# Editing a minibinder against a Xylariaceae velvet domain

The starting design is a 93-residue minibinder that lays a sheet, a helix and its N-terminal loop against a velvet domain-containing protein from Xylariaceae.

Target: MPSVAVEPPTQVQRGVILYPPLVVSSPNGQYTFFQAVLVDSHGRIVDPDLLQGTLSVCPQVLDTSSHSSRGPKDFAVFPDLFISRSGTYTIRVNAYQMDYQSTPPTTYHGATVATREIRVRSSAVAEGRPSNSEARIMDRLSQAGFPIP

Starting binder: NSTDKPQSLSEYFKENPDQHLFVYNKETKELESFGPEDEAFDEFGKFILKVAKGKTVEELQKILSKKAKELGLKVSVVQPGGYFFIVVLWKKQ

Co-folded model of the target and the binder:
Amino acid sequence: MPSVAVEPPTQVQRGVILYPPLVVSSPNGQYTFFQAVLVDSHGRIVDPDLLQGTLSVCPQVLDTSSHSSRGPKDFAVFPDLFISRSGTYTIRVNAYQMDYQSTPPTTYHGATVATREIRVRSSAVAEGRPSNSEARIMDRLSQAGFPIP
Amino acid sequence: NSTDKPQSLSEYFKENPDQHLFVYNKETKELESFGPEDEAFDEFGKFILKVAKGKTVEELQKILSKKAKELGLKVSVVQPGGYFFIVVLWKKQ
């Protein structure tokens, strides 16, 4: 199952890239790629032009040579998402799995996870701040070459 | 932060009929389609077959974004592992 490892901010100005960036974690090798989709407060997919940036990303494994209680994990970073209209939304992340052993290879929708609510305002909003645990994850990812802004 | 149960693409697209997914195999140059039958999605798939050969993921994203705009669609392209282009496509409501 995928998890939201880093949440986007609860408030942001329209047109401003989300910081902290959305980061999804998953078990090593479970998913092939992730897709971000914007949904409104009623759970409906909105006009796709409202969410902009890199909307599909591939996971990469974070180096887990040390033993951790959580085991090895894959991470995917959405580095440059922004929302172009004021409103209240969540980002739904679809996780897809490709089965390379089938003939022909097939693709499945493996799971969905959603972010916390994001209020998008027309006026300026203070830059978001990651929690201490999110900041530690972001530092590790950045050192490993992930596109952390 | 809700999670859904794992779904076949058939079940997923029943609940999300405005979306489509293509898998282009860069080696065989064949295209597999996942999602509901739809004139705009069918036209887009034919276009992928015409233009995908020899492209980087960045080049294909640019080309397909122009075509998607003409058809009232949004497109996202990703290349897992170097052998496939995954093209995710969806309509305006």

The binder's sheet covers target F33 with L21, V78, I86 and V88. Its first helix sets L9 and Y12 against target H109, while its K74 and K92 form salt bridges with target D49 and D47.

Every structure here is computed, and every outcome is a prediction of binding rather than a measurement. Each mutant is compared with the template, the best design up to that point. All edits are to the binder.

## What does S76W do to the third strand?

S76W scores below the template and is dropped. The serine lies against target L55 and hydrogen-bonds to target S56. With tryptophan, no reliable binding arrangement emerges, perhaps because the large ring has no room.

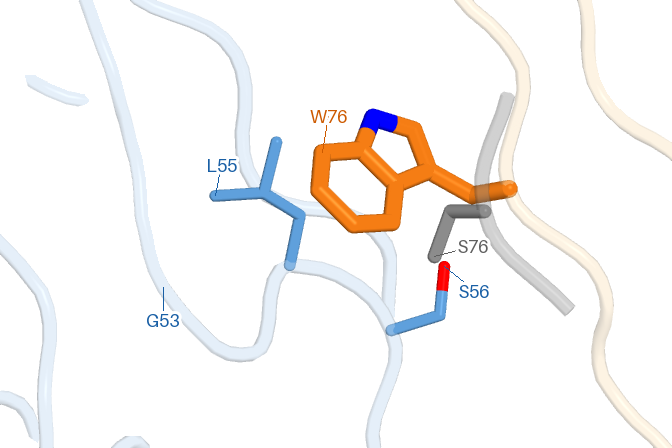
S76W beside target G53, L55 and S56, with the old side chain gray, the new one orange and the target's residues blue. These views use one predicted model apiece and draw its polar contacts as dashes; the text counts only contacts that most of the models share.

## How do Y12F, E32A and P80D fare together?

This mutant scores far above the template and replaces it. Without its hydroxyl, F12 loses a hydrogen bond to target N94 but packs against target N94, Y96 and H109. D80 keeps the proline's contact with target T32, leaves target C58 and hydrogen-bonds to target Y100. A32 gives up a faint contact with target P104 and P105.

The binder's fifth strand also appears to slip by one residue: F84 leaves the interface, while Y83 gains target Y100 and F85 gains target T32. No single edit can take the credit.

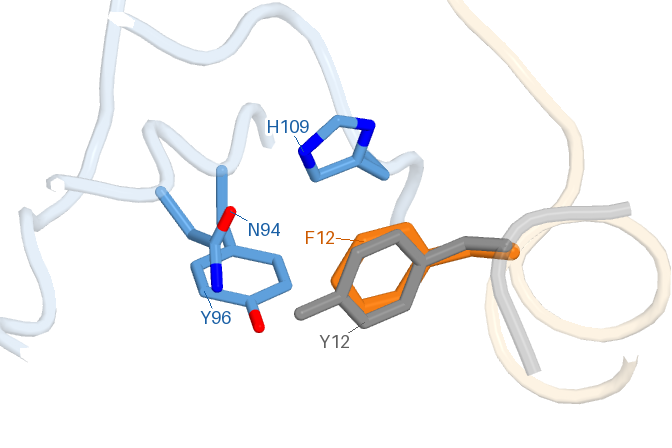
Y12F with target N94, Y96 and H109.

## What happens with Q79V, Y83I and F85V?

The trio lands far below the template and is discarded. Position 79 only grazes target C58 either way. But Y83 and F85 together cover target T32, F33, M98 and Y100, and their smaller replacements hold no steady contact. The whole binder shifts, plausibly because these branched side chains cannot reach as far as the rings.

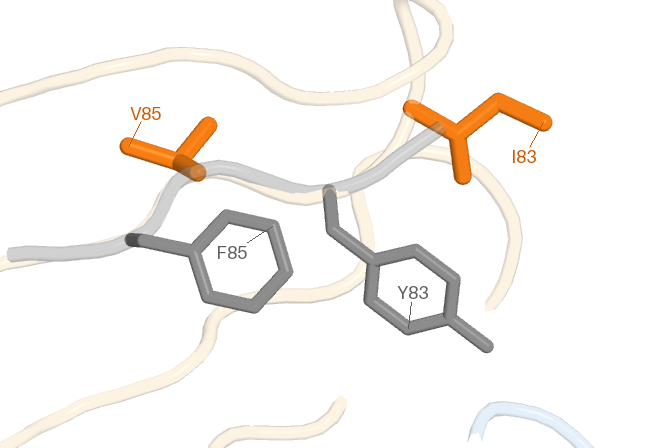
F85V and Y83I, with the old binder laid onto the new pose and no target residue near enough to draw.

## Does T3S matter in the N-terminal loop?

T3S scores about level with the template, which stays. The threonine's backbone hydrogen-bonds to that of target T112, whereas serine just brushes target G110 and A111. That bond seems dispensable.

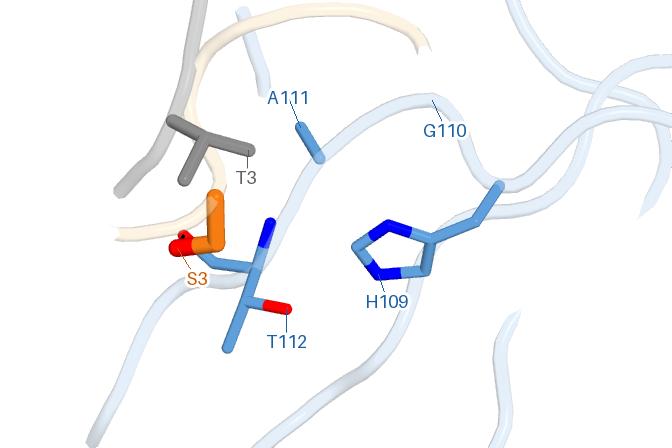
T3S with target H109, G110, A111 and T112.

## How does F85M compare?

F85M roughly ties with the template and is not kept. Methionine loses target T32 but still reaches target F33 and M98, and binder P6, L21 and V23 gain contacts. A long, flexible hydrophobic chain can apparently stand in for the ring.

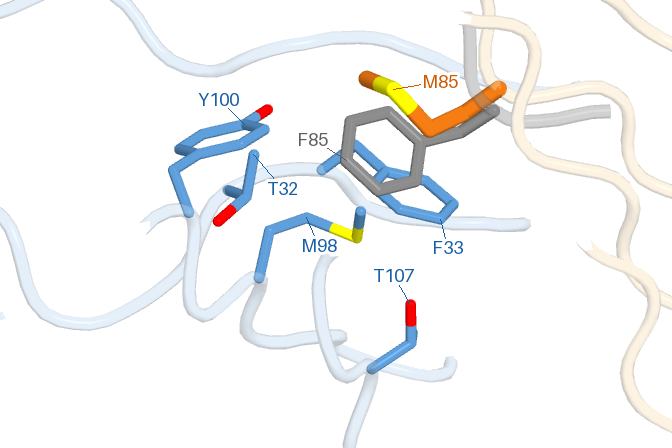
F85M among target T32, F33, M98, Y100 and T107.

## What comes of P6H, L9N and V87L?

The mutant falls far below the template and is set aside. L9 nestles among target Y96, T107, Y108 and H109, but the polar N9 retains only T107. H6, like the proline, makes glancing contacts. L87 adds target Y96 to F33 and Q35, while binder Q19 loses its hydrogen bond to target Q35. Lost hydrophobic packing at position 9 is a likely cause, though it is not isolated.

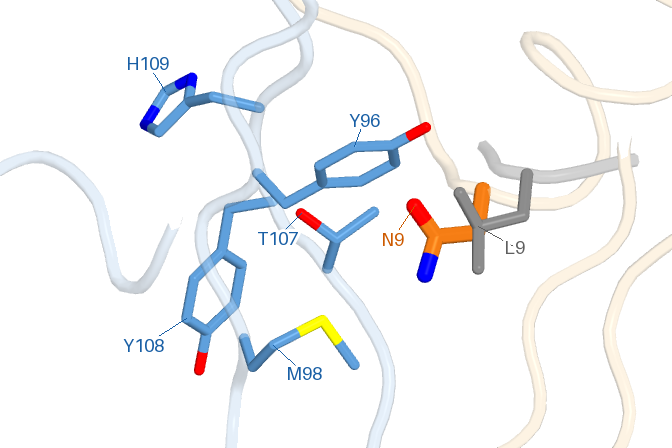
L9N with target Y96, M98, T107, Y108 and H109.

## And L9I on its own?

L9I scores below the template, so leucine remains. Isoleucine touches the same target residues, and the contacts do not explain the drop. Its branch next to the backbone may suit the helix or the pocket less well.

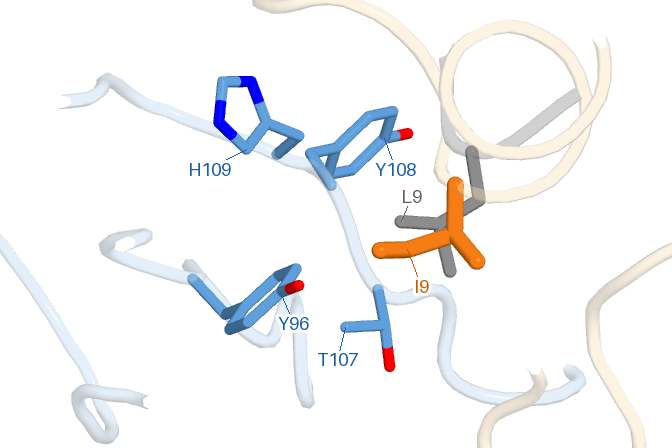
L9I with target Y96, T107, Y108 and H109.

## What does A32Q do on the second strand?

A32Q scores above the template and is carried forward. Alanine has no steady target contact, and glutamine only skims target P105. Elsewhere, binder D80 gains a backbone hydrogen bond to target Y100, binder D4 meets target M1, and binder F12 loses target N94. The benefit may therefore be indirect.

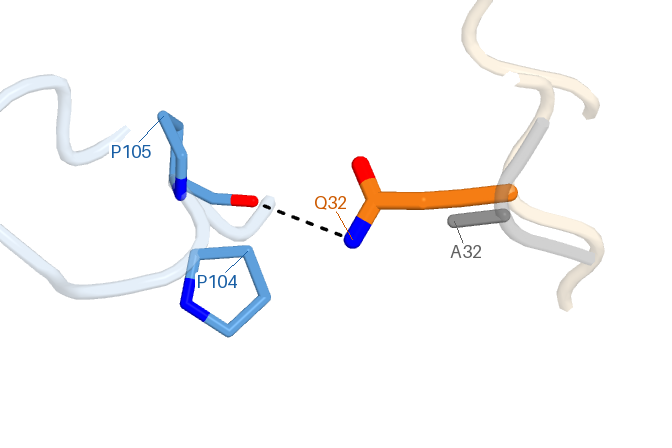
A32Q near target P104 and P105.

## How does the sheet take V78Y?

V78Y comes in far below the template and is rejected. Valine sits among target F33, S56, V57 and C58. With tyrosine the binder has no dependable placement, suggesting that this site is too tight for a ring.

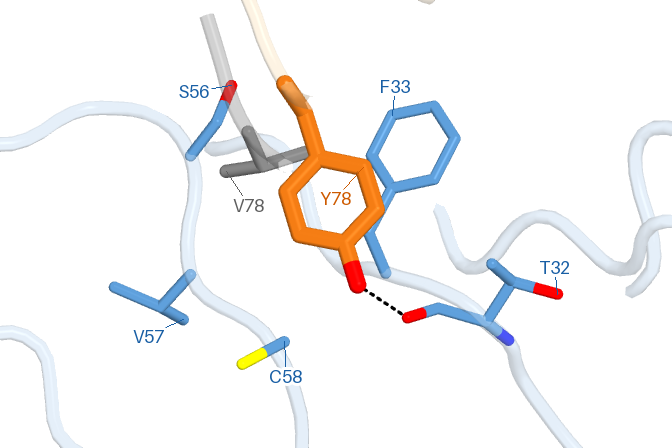
V78Y with target T32, F33, S56, V57 and C58.

## What about T3S now that Q32 is present?

T3S again scores on a par with the template and is left out. The backbone bond to target T112 gives way to light contacts with target M1 and G110 through T112, at no evident cost.

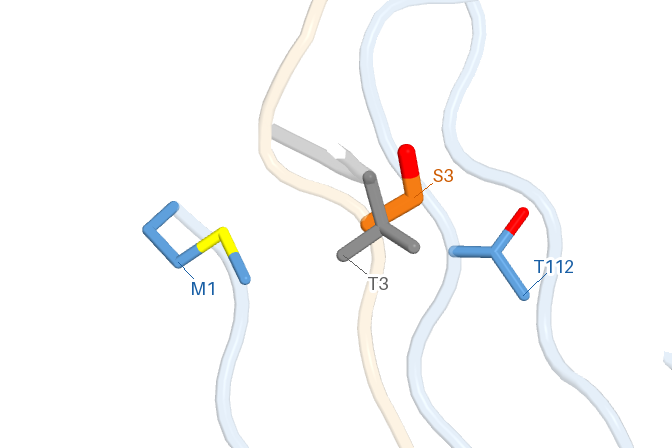
T3S with target M1 and T112.

## Where does S76N land?

S76N lands below the template, and serine stays. Asparagine rests on target L55 but lacks the hydrogen bond to target S56. Both larger replacements fare worse, so the site seems to favor a small hydroxyl-bearing side chain.

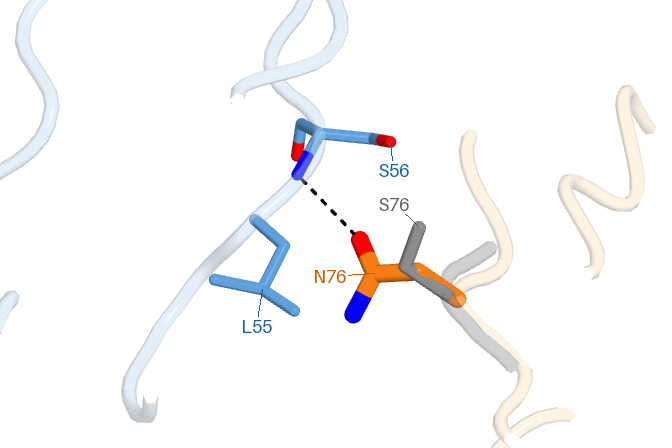
S76N with target L55 and S56.

## What does shortening the side chain with Q7N do?

Q7N scores below the template and is not adopted. Its backbone hydrogen bond to target H109 survives, while binder T3 loses its bond to target T112. Since T3S loses that bond harmlessly, the contacts leave this drop unexplained.

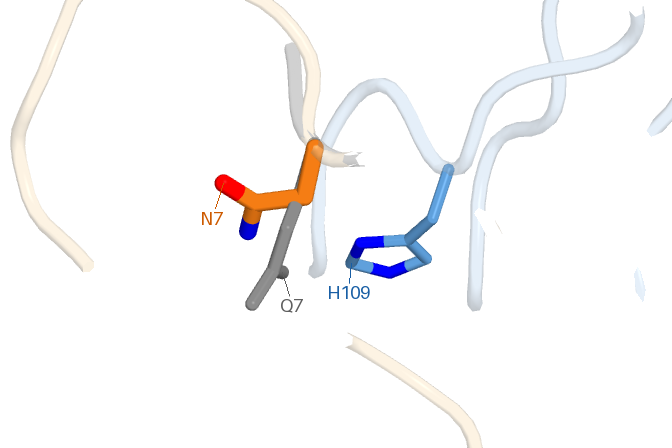
Q7N beside target H109.

## Does K91R make a difference?

K91R scores much like the template, which keeps its lysine. K91 packs against target P48 and forms a salt bridge with target D49. Arginine leaves P48 but bridges both target D47 and D49. Either positive side chain appears to suit this acidic patch, and the extra bridge brings no predicted gain.

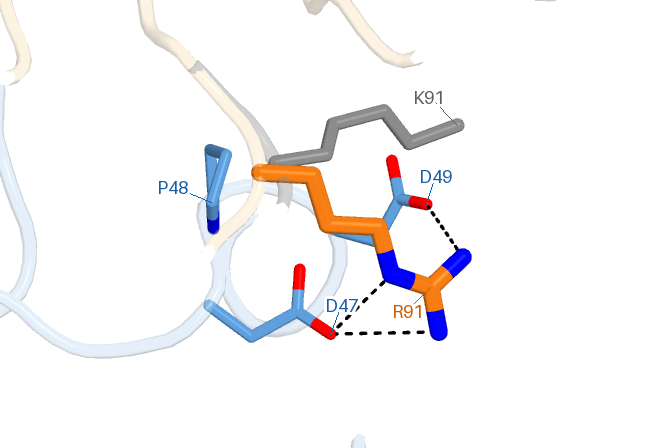
K91R with target D47, P48 and D49.

## How do T3S, G81K and V87P combine?

Together they score above the template and become the new one. S3 again loses the backbone bond. K81 packs against target Y100, which glycine hardly reached, and P87 preserves valine's contacts with target F33 and Q35. Binder L89 gains target V37, and binder Q19 switches its hydrogen bond from target Q35 to N94. T3S alone makes little difference, so the gain probably involves G81K, V87P or both.

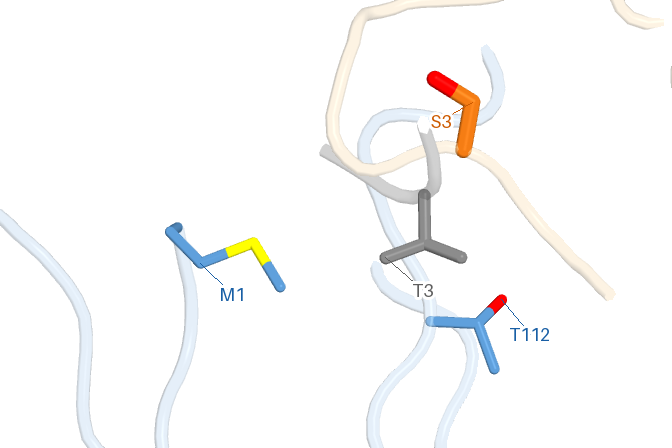
T3S, one of this mutant's edits, with target M1 and T112.

## What does Q19M change?

Q19M scores about even with the template and is not retained. Methionine keeps the contact with target I45 but loses the hydrogen bond to target N94, which thus seems optional.

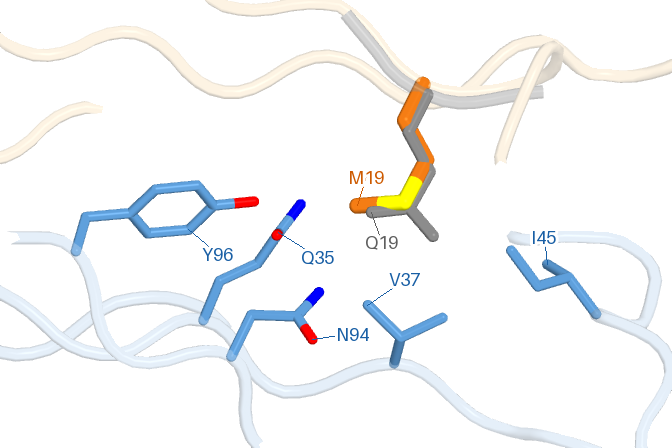
Q19M among target Q35, V37, I45, N94 and Y96.

## The final design

The best design carries T3S, Y12F, E32Q, P80D, G81K and V87P. It scores far above the start, and its interface is predicted with confidence.

Final binder: NSSDKPQSLSEFFKENPDQHLFVYNKETKELQSFGPEDEAFDEFGKFILKVAKGKTVEELQKILSKKAKELGLKVSVVQDKGYFFIPVLWKKQ

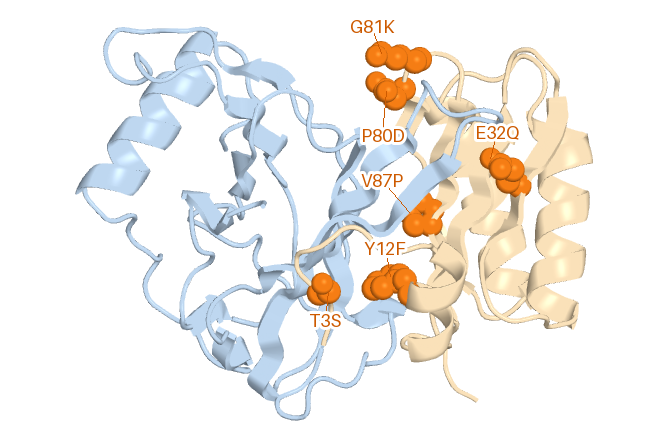
The final complex, with the target pale blue, the binder pale orange and the side chains that differ from the start as orange spheres.

## What this target wants

The predictions favor hydrophobic cover over two target patches. Around target Y96 and H109, that means binder F12 and L9, with leucine preferred to isoleucine. Around target F33 and M98, it means L21, a compact V78, and long or aromatic side chains such as Y83 and F85, with methionine tolerated at 85.

Polar residues complete the modelled interface: S76 at target S56, D80 beside K81 at target Y100, and positive charges at 74 and 91 facing target D49. Glutamine is favored over asparagine at binder position 7 and over alanine at 32, while positions 3 and 19 tolerate the edits tried.

The predictions disfavor larger side chains at 76 and 78. On the less direct evidence of combined edits, they also argue against a polar residue at 9 and against shrinking 83 and 85 together.